# Swapping residues in an antibody against a polymer-forming cytoskeletal protein

The target is a polymer-forming cytoskeletal protein from Alphaproteobacteria, or possibly one domain of it.

Target sequence: MLAFTNAKEKQSPTIIGAGCKLTGDIKTDHVVQIHGHVVGNVTAGTVVIGRGGRVVGRVVAETLFLHGTLDGPATVDTANMFSAAQMTGVLSYRTLNITGNTGLECKLAKRKDKEK

Starting antibody Fv: VH: EVQLLESGGGLVQPGGSLRLSCAASGFTFSDYAMSWVRQAPGKGLEWVSSINAGDGTTYYADSVKGRFTISRDNSKNTLYLQMNSLRAEDTAVYYCARTYQFEDLPPRYVDVWGQGTTVTVSS VL: QAVLTQPASLSASPGASASLTCTLRSGISVEYRPIYWYQQKPGSPPQYLLRYVTDTDKQQGSGVPSRFSGSKDASANAGILLISGLQSEDEADYYCMISHNSALVFGGGTKLTVL

Backbone model:
Amino acid sequence: MLAFTNAKEKQSPTIIGAGCKLTGDIKTDHVVQIHGHVVGNVTAGTVVIGRGGRVVGRVVAETLFLHGTLDGPATVDTANMFSAAQMTGVLSYRTLNITGNTGLECKLAKRKDKEK
Amino acid sequence: EVQLLESGGGLVQPGGSLRLSCAASGFTFSDYAMSWVRQAPGKGLEWVSSINAGDGTTYYADSVKGRFTISRDNSKNTLYLQMNSLRAEDTAVYYCARTYQFEDLPPRYVDVWGQGTTVTVSS
Amino acid sequence: QAVLTQPASLSASPGASASLTCTLRSGISVEYRPIYWYQQKPGSPPQYLLRYVTDTDKQQGSGVPSRFSGSKDASANAGILLISGLQSEDEADYYCMISHNSALVFGGGTKLTVL
């Protein structure tokens, strides 16, 4: 199990590989790809939860690509939900793209656009 | 209509100081991050500095860090850039830039540009 | 090594298509990363054109004609701005940009000439 203390901002892409388990928070303005198991909050420019990947905690991202499992809420601009994706909690979004059959047990909360 | 109007540019000697202002209108200023982007004559775009909405966190290019200070006054819908210890390479058109920010992440991209104000640093 | 590399110039005929590349430095993957594009005509400020992440995750800037579109070449680690049906008014400088390390990082720009 890897834990990221002081991971408030990563300078390069972060990849959590299959079979890896991390307990702790991830914060970066980059792309985070999660193919393993994360227990904690993930904040990034882009969050990818790959097939076989799992996050237990809150996701905050401009863009979310969900192929695996998110157990927790998400606040995003764009959510891209793919076949076999599973999510619980509240998904707060501005744009929602659904491809194929998803296991969504979440509440959907469309965010209003920013006032001009 | 979203508008950004820069002012305060001019001719200044090396080592001098200058303060740029940007008056914003047509949108909720306090909801947006703001940036300064400059362009030297005949050159490309160079990001200078950004300031977040909410918490007011500031960011600077290495070339200006320690010399320039970005600030904002949300009650006046105004963005500022204080430029100290100016150098010839700071000569550029300075654009005020409305910048999209998602939550507490650093600013992501510029969606509205001002007309620019010219700063010339020359003896 | 520059974070973003663009060719300095490109020429194309009216009615043709132009493909403008923006190559990211080794170690900074184009995949899943938003690429932003800007147009600047002589004597004018830049204007936001579009954002591209994937074919299903993209955004056109307000008032930007649909003949402007984005794509990526993952094998070249590059973003691409495609301009189809070139018109004389498309003659301009084009910049790509990414948000990287809490900075807005611009490419060096490509001057597009429409002959």

The site combines strands and loops. Target V31, V48, V60, A61 and F65 offer nonpolar surface, while D29, E62, D77, K114 and E115 supply charges. Numbering is sequential along each chain.

All structures and binding changes here come from a model that predicts each complex and rates its interface, not from measurement. Each candidate is compared with the template, the best design so far.

## Heavy-chain Q101→W / light-chain H100→Y

What do larger aromatics in CDR-H3 and CDR-L3 do?

Prediction: The pair ranks higher and becomes the template. Light-chain Y100 rests against target H30, which the histidine only grazed, while heavy-chain W101 finds no steady partner. The added packing may outweigh two salt bridges lost elsewhere, but neither swap is tested alone.

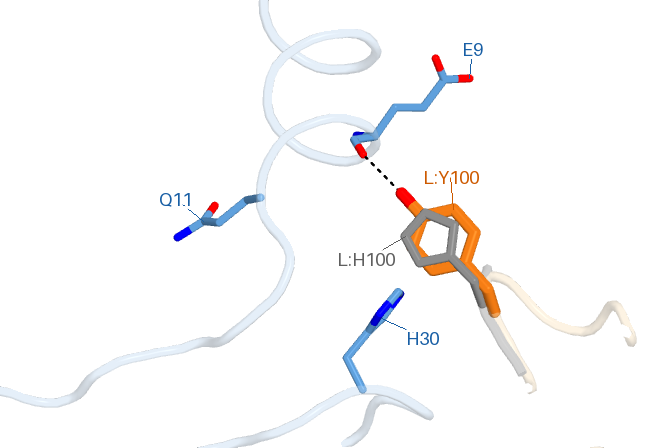
Light-chain H100→Y near target E9, Q11 and H30, with the old side chain gray, the new orange and the target blue. Each close-up shows one of several predicted models, with close polar atoms joined by dashes; the text goes by what most predictions agree on, which may be fewer bonds.

## Heavy-chain L105→G / light-chain R33→I / P34→M

What if CDR-H3 sheds a side chain while CDR-L1 turns more hydrophobic?

Prediction: A large computed loss follows. In the template, heavy-chain L105 lies against target T43, A44, G45 and A61, whereas both light-chain residues make only glancing contact. The candidate cannot be placed reliably, so lost packing and looser loops are only possible causes.

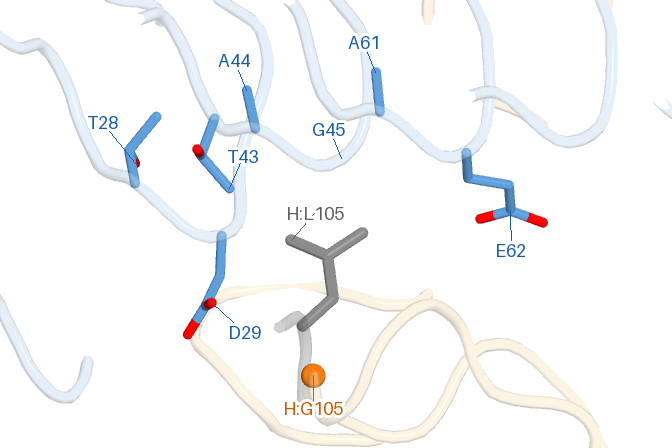
Heavy-chain L105→G with target T43, A44, G45 and A61.

## Heavy-chain V110→I

Does one extra carbon in CDR-H3 matter?

Prediction: The swap is computed to be neutral, and the template stays. Neither side chain steadily touches the target.

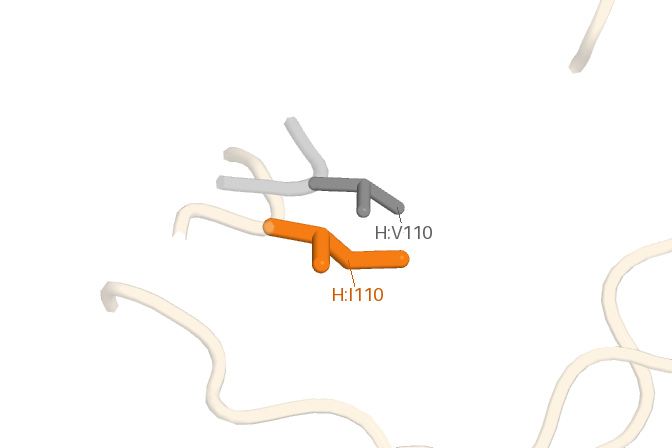
Heavy-chain V110→I, with no target residue close enough to draw.

## Heavy-chain T28→K

How does a positive charge fare in CDR-H1?

Prediction: It ranks about level and is not kept. Lysine, like threonine, only brushes target E115, so the opposite charges form no salt bridge.

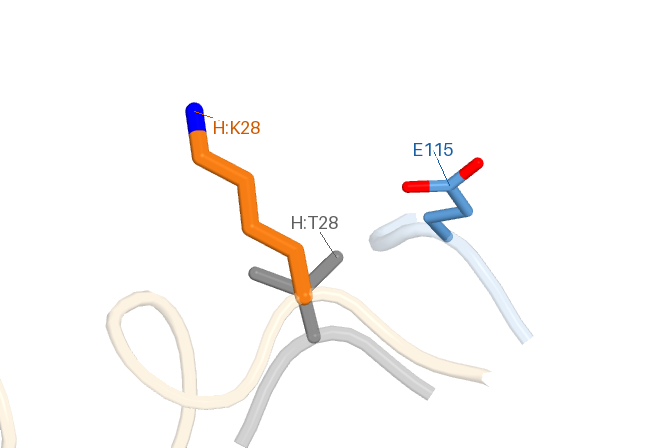
Heavy-chain T28→K beside target E115.

## Heavy-chain F102→V

What happens when a CDR-H3 ring gives way to a small branched side chain?

Prediction: The swap is predicted to strengthen binding and joins the template. Phenylalanine spread over target V60, A61, T75, V76, D77 and R111; valine meets just A61 and E62. Meanwhile heavy-chain R108 regains a hydrogen bond to the target D29 backbone. The smaller residue may let the loop settle better despite touching less.

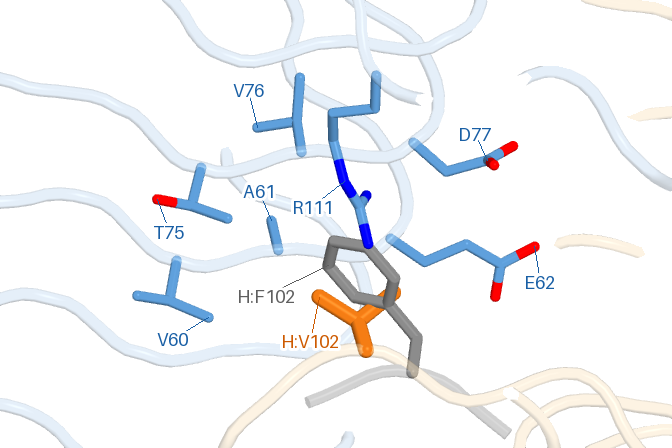
Heavy-chain F102→V among target V60, A61, E62, T75 and D77.

## Heavy-chain T57→I

What comes of making a CDR-H2 position nonpolar?

Prediction: Modelled binding is essentially unchanged, so threonine stays. Neither residue has a lasting target contact.

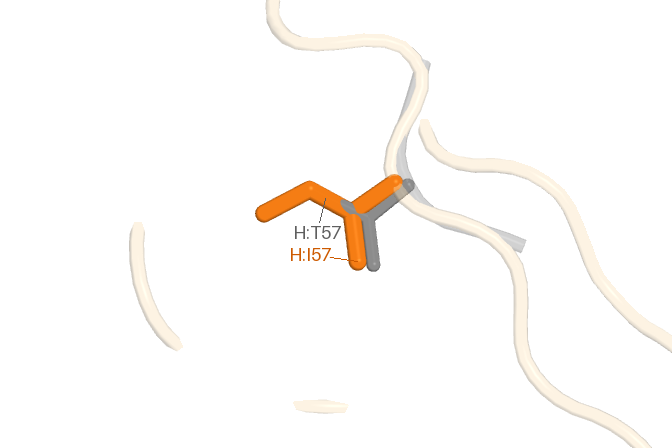
Heavy-chain T57→I, with no target residue in drawing range.

## Heavy-chain F27→K / light-chain G27→Y

What if CDR-H1 loses a ring and CDR-L1 gains one?

Prediction: This candidate ranks lower. Heavy-chain K27 replaces packing against target E115 with a backbone hydrogen bond, and light-chain Y27 merely skims the target. Elsewhere, heavy-chain R98 and Y100 lose hydrogen bonds to target E115 and R94, respectively, which may explain the drop.

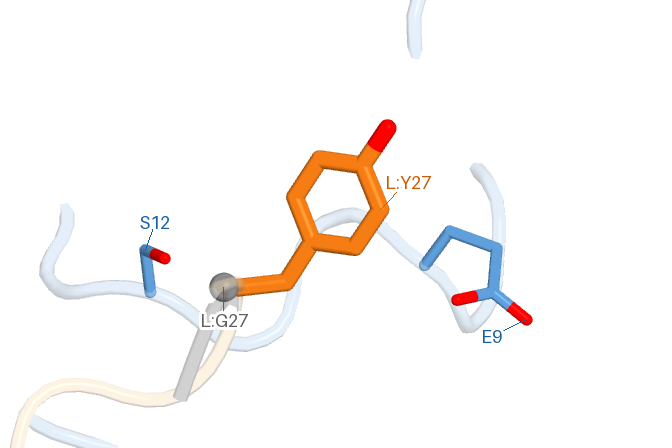
Light-chain G27→Y near target E9 and S12.

## Heavy-chain F27→L / W101→Q / P107→G

How do smaller residues in CDR-H1 and CDR-H3 fare?

Prediction: They are computed to be strongly unfavorable, and no dependable complex emerges. Of the old residues, only heavy-chain F27 steadily touches the target, at E115, so contacts explain little. Trading proline for glycine may make CDR-H3 too flexible.

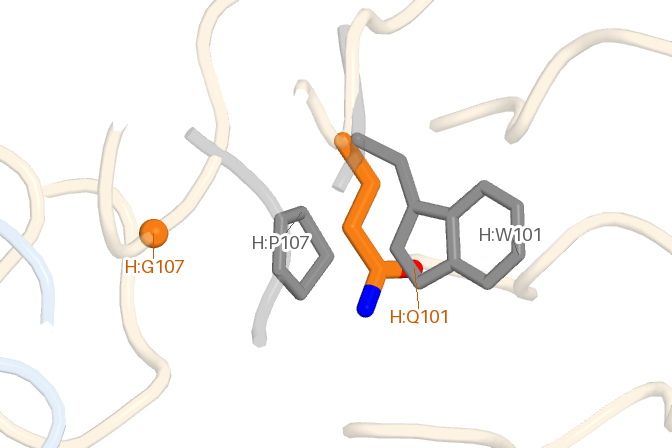
Heavy-chain W101→Q / P107→G laid onto the template's pose, with no target residue close enough to draw.

## Heavy-chain F27→L / T99→A / W101→Q

What if two of those swaps come with a CDR-H3 alanine instead?

Prediction: The result is a predicted gain, and all three carry forward. Heavy-chain L27 still packs against target E115, heavy-chain A99 has no steady contact, and the restored glutamine grazes target R111. Nearby, heavy-chain V2 now engages target E115 and K116, and heavy-chain Y32 leans on target K114, suggesting a better-seated target tail. The contrast also casts suspicion on P107→G in the previous candidate, without isolating it.

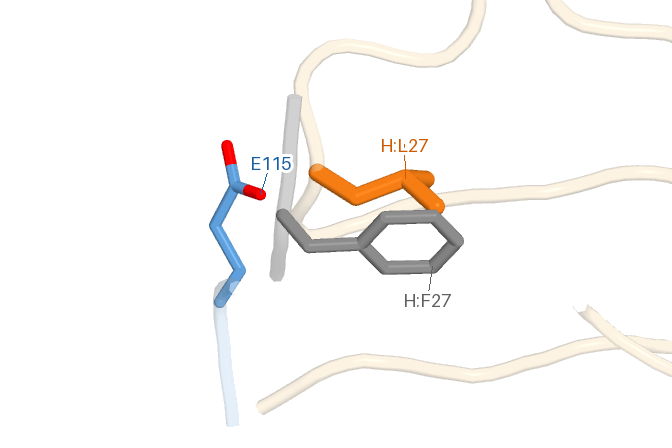
Heavy-chain F27→L beside target E115.

## Heavy-chain Y32→K / light-chain E31→W / T54→Y

What do a CDR-H1 lysine and new rings in CDR-L1 and CDR-L2 bring?

Prediction: They are predicted to weaken binding greatly. Heavy-chain Y32 packed against target K114 and E115 and hydrogen-bonded to E115; lysine hardly reaches K114, which may repel it. Heavy-chain V2 and L27 also lose their hold on the tail, while the light-chain rings find no new partners.

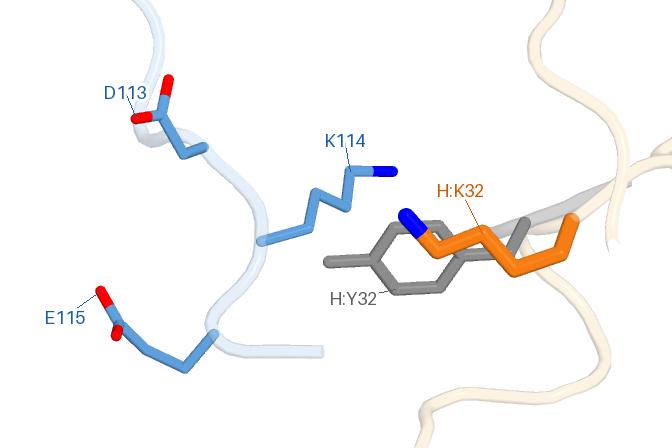
Heavy-chain Y32→K near target D113, K114 and E115.

## Heavy-chain V102→Y / light-chain P34→M

How does the interface take added bulk in CDR-H3 and CDR-L1?

Prediction: The pair ranks far lower. Valine, by now against target A61, T75 and V76, yields to a tyrosine against A61, E62 and D77. Methionine keeps proline's contact with target E62 and adds T63. Heavy-chain Y100 loses its hydrogen bond to target R111. A preference for a small residue at heavy-chain 102 fits, though removing the proline could also matter.

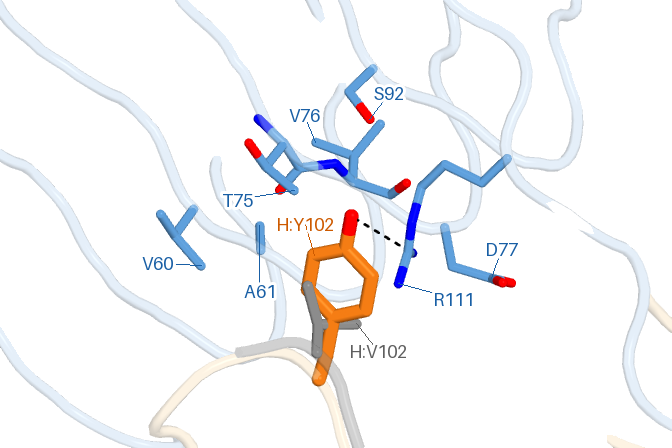
Heavy-chain V102→Y among target A61, T75, V76 and D77.

## Heavy-chain T28→K / L105→Y / light-chain D57→T

What follows from changing contacts in CDR-H1, CDR-H3 and CDR-L2 together?

Prediction: The predicted loss is large. Heavy-chain T28 hydrogen-bonds to target E115 in this template, so the once-neutral lysine now removes an interaction. Tyrosine leaves leucine's contact with target A61 and bonds to the target backbone at T28, D29 and G45. Light-chain T57 keeps a hydrogen bond to target N80 but loses the one to T63. Any of these could contribute.

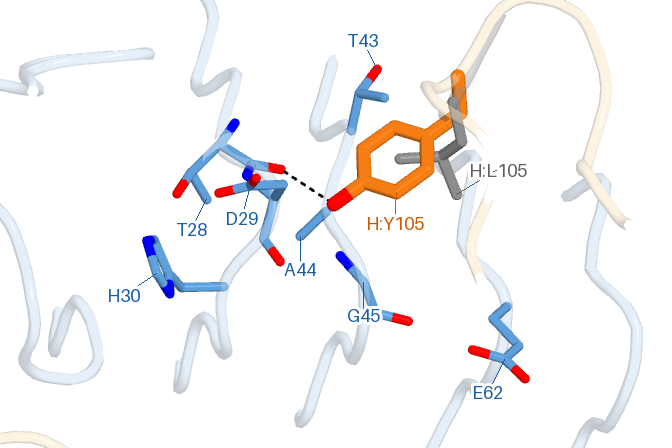
Heavy-chain L105→Y near target T28, D29, A44 and G45.

## Heavy-chain R108→T / light-chain R51→K / T54→V

What if arginines in CDR-H3 and the light-chain framework are replaced, along with a CDR-L2 threonine?

Prediction: This set is computed to be highly unfavorable. Heavy-chain T108 still touches target E62 but lacks arginine's salt bridge to it and its hydrogen bond to the target D29 backbone. Light-chain K51 keeps the bridge to target E62 and adds D77, and light-chain V54 stays on target F65. Losing heavy-chain R108 therefore seems the likeliest cause.

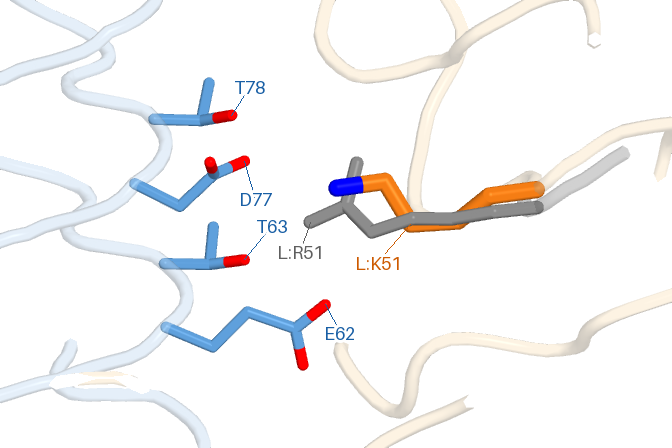
Light-chain R51→K near target E62, T63, D77 and T78.

## Heavy-chain L105→W / light-chain T54→S

How does enlarging a CDR-H3 residue while trimming one in CDR-L2 turn out?

Prediction: Binding is predicted to weaken sharply. Tryptophan abandons leucine's place on target A44 and A61 for K27, T28, D29 and T43, and serine nearly loses touch with target F65. Either change may spoil a close fit.

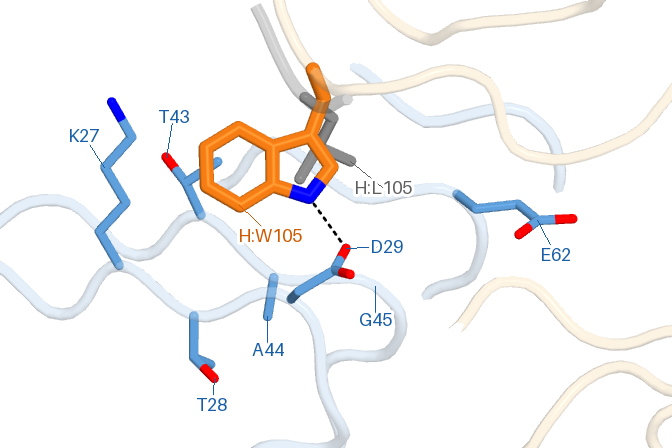
Heavy-chain L105→W near target K27, T28, D29 and T43.

## Light-chain Y32→G / R51→S / S102→G

What do smaller residues do in CDR-L1, the framework and CDR-L3?

Prediction: The candidate ranks far lower, with no trustworthy bound arrangement. The swaps remove a ring that covered target V31, Q33, V48 and F65, and a salt bridge to target E62, both plausible costs. Light-chain S102 bonded to target D29 through its backbone, which glycine could in principle still do.

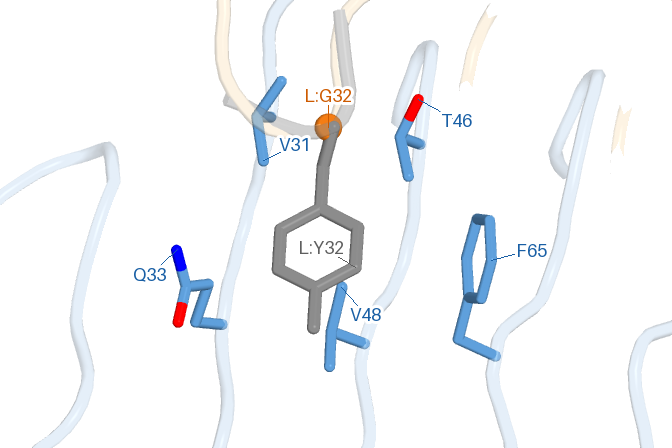
Light-chain Y32→G laid onto the template's pose, with target V31, Q33, T46, V48 and F65.

## Heavy-chain R98→G / light-chain T56→H / Y100→S

What if CDR-H3 and CDR-L3 lose bulk while CDR-L2 gains a histidine?

Prediction: The combination is computed to be unfavorable. Glycine ends arginine's like-charge approach to target K114, but also its hydrogen bond to the target E115 backbone, and other tail contacts fall away. Serine gives up tyrosine's packing on target H30. Histidine adds contact with target F82, apparently too little to compensate.

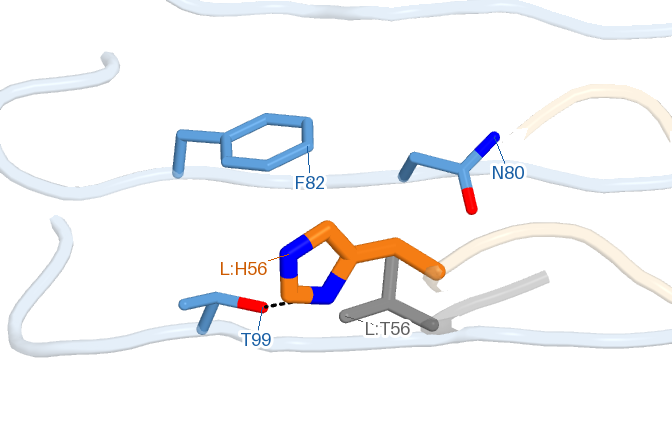
Light-chain T56→H near target N80, F82 and T99.

## The resulting design

The best design carries heavy-chain F27→L / T99→A / F102→V and light-chain H100→Y, with heavy-chain 101 back at glutamine. It ranks far higher than the start, and its interface is predicted with confidence.

Final sequence: VH: EVQLLESGGGLVQPGGSLRLSCAASGLTFSDYAMSWVRQAPGKGLEWVSSINAGDGTTYYADSVKGRFTISRDNSKNTLYLQMNSLRAEDTAVYYCARAYQVEDLPPRYVDVWGQGTTVTVSS VL: QAVLTQPASLSASPGASASLTCTLRSGISVEYRPIYWYQQKPGSPPQYLLRYVTDTDKQQGSGVPSRFSGSKDASANAGILLISGLQSEDEADYYCMISYNSALVFGGGTKLTVL

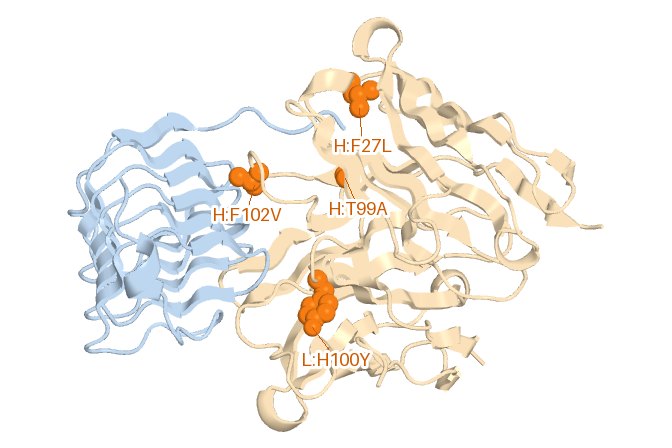
The final complex, with the target pale blue, the binder pale orange and side chains that differ from the start as orange spheres.

## What this target wants

The predictions favor modest aliphatic residues around target A61: valine at heavy-chain 102 and leucine at 105. Only the valine is tested alone; the other preferences are inferred from grouped swaps and contacts. Tyrosines suit light-chain 32 on the target's V31, V48 and F65 patch, light-chain 100 on target H30, and heavy-chain 100 by target D77 and R94.

Target E62 pairs with positive charges at heavy-chain R108 and light-chain R51, while light-chain D57 hydrogen-bonds to target T63 and N80. The tail around target E115 is held by nonpolar heavy-chain V2 and L27 and by hydrogen bonds from heavy-chain T28, Y32 and R98.

The predictions disfavor candidates with rings at heavy-chain 102 or 105, lysines in place of established tail contacts, or substitutes for heavy-chain P107 and light-chain P34, as well as those that cut contacting side chains to glycine. Lone conservative swaps away from the interface change little.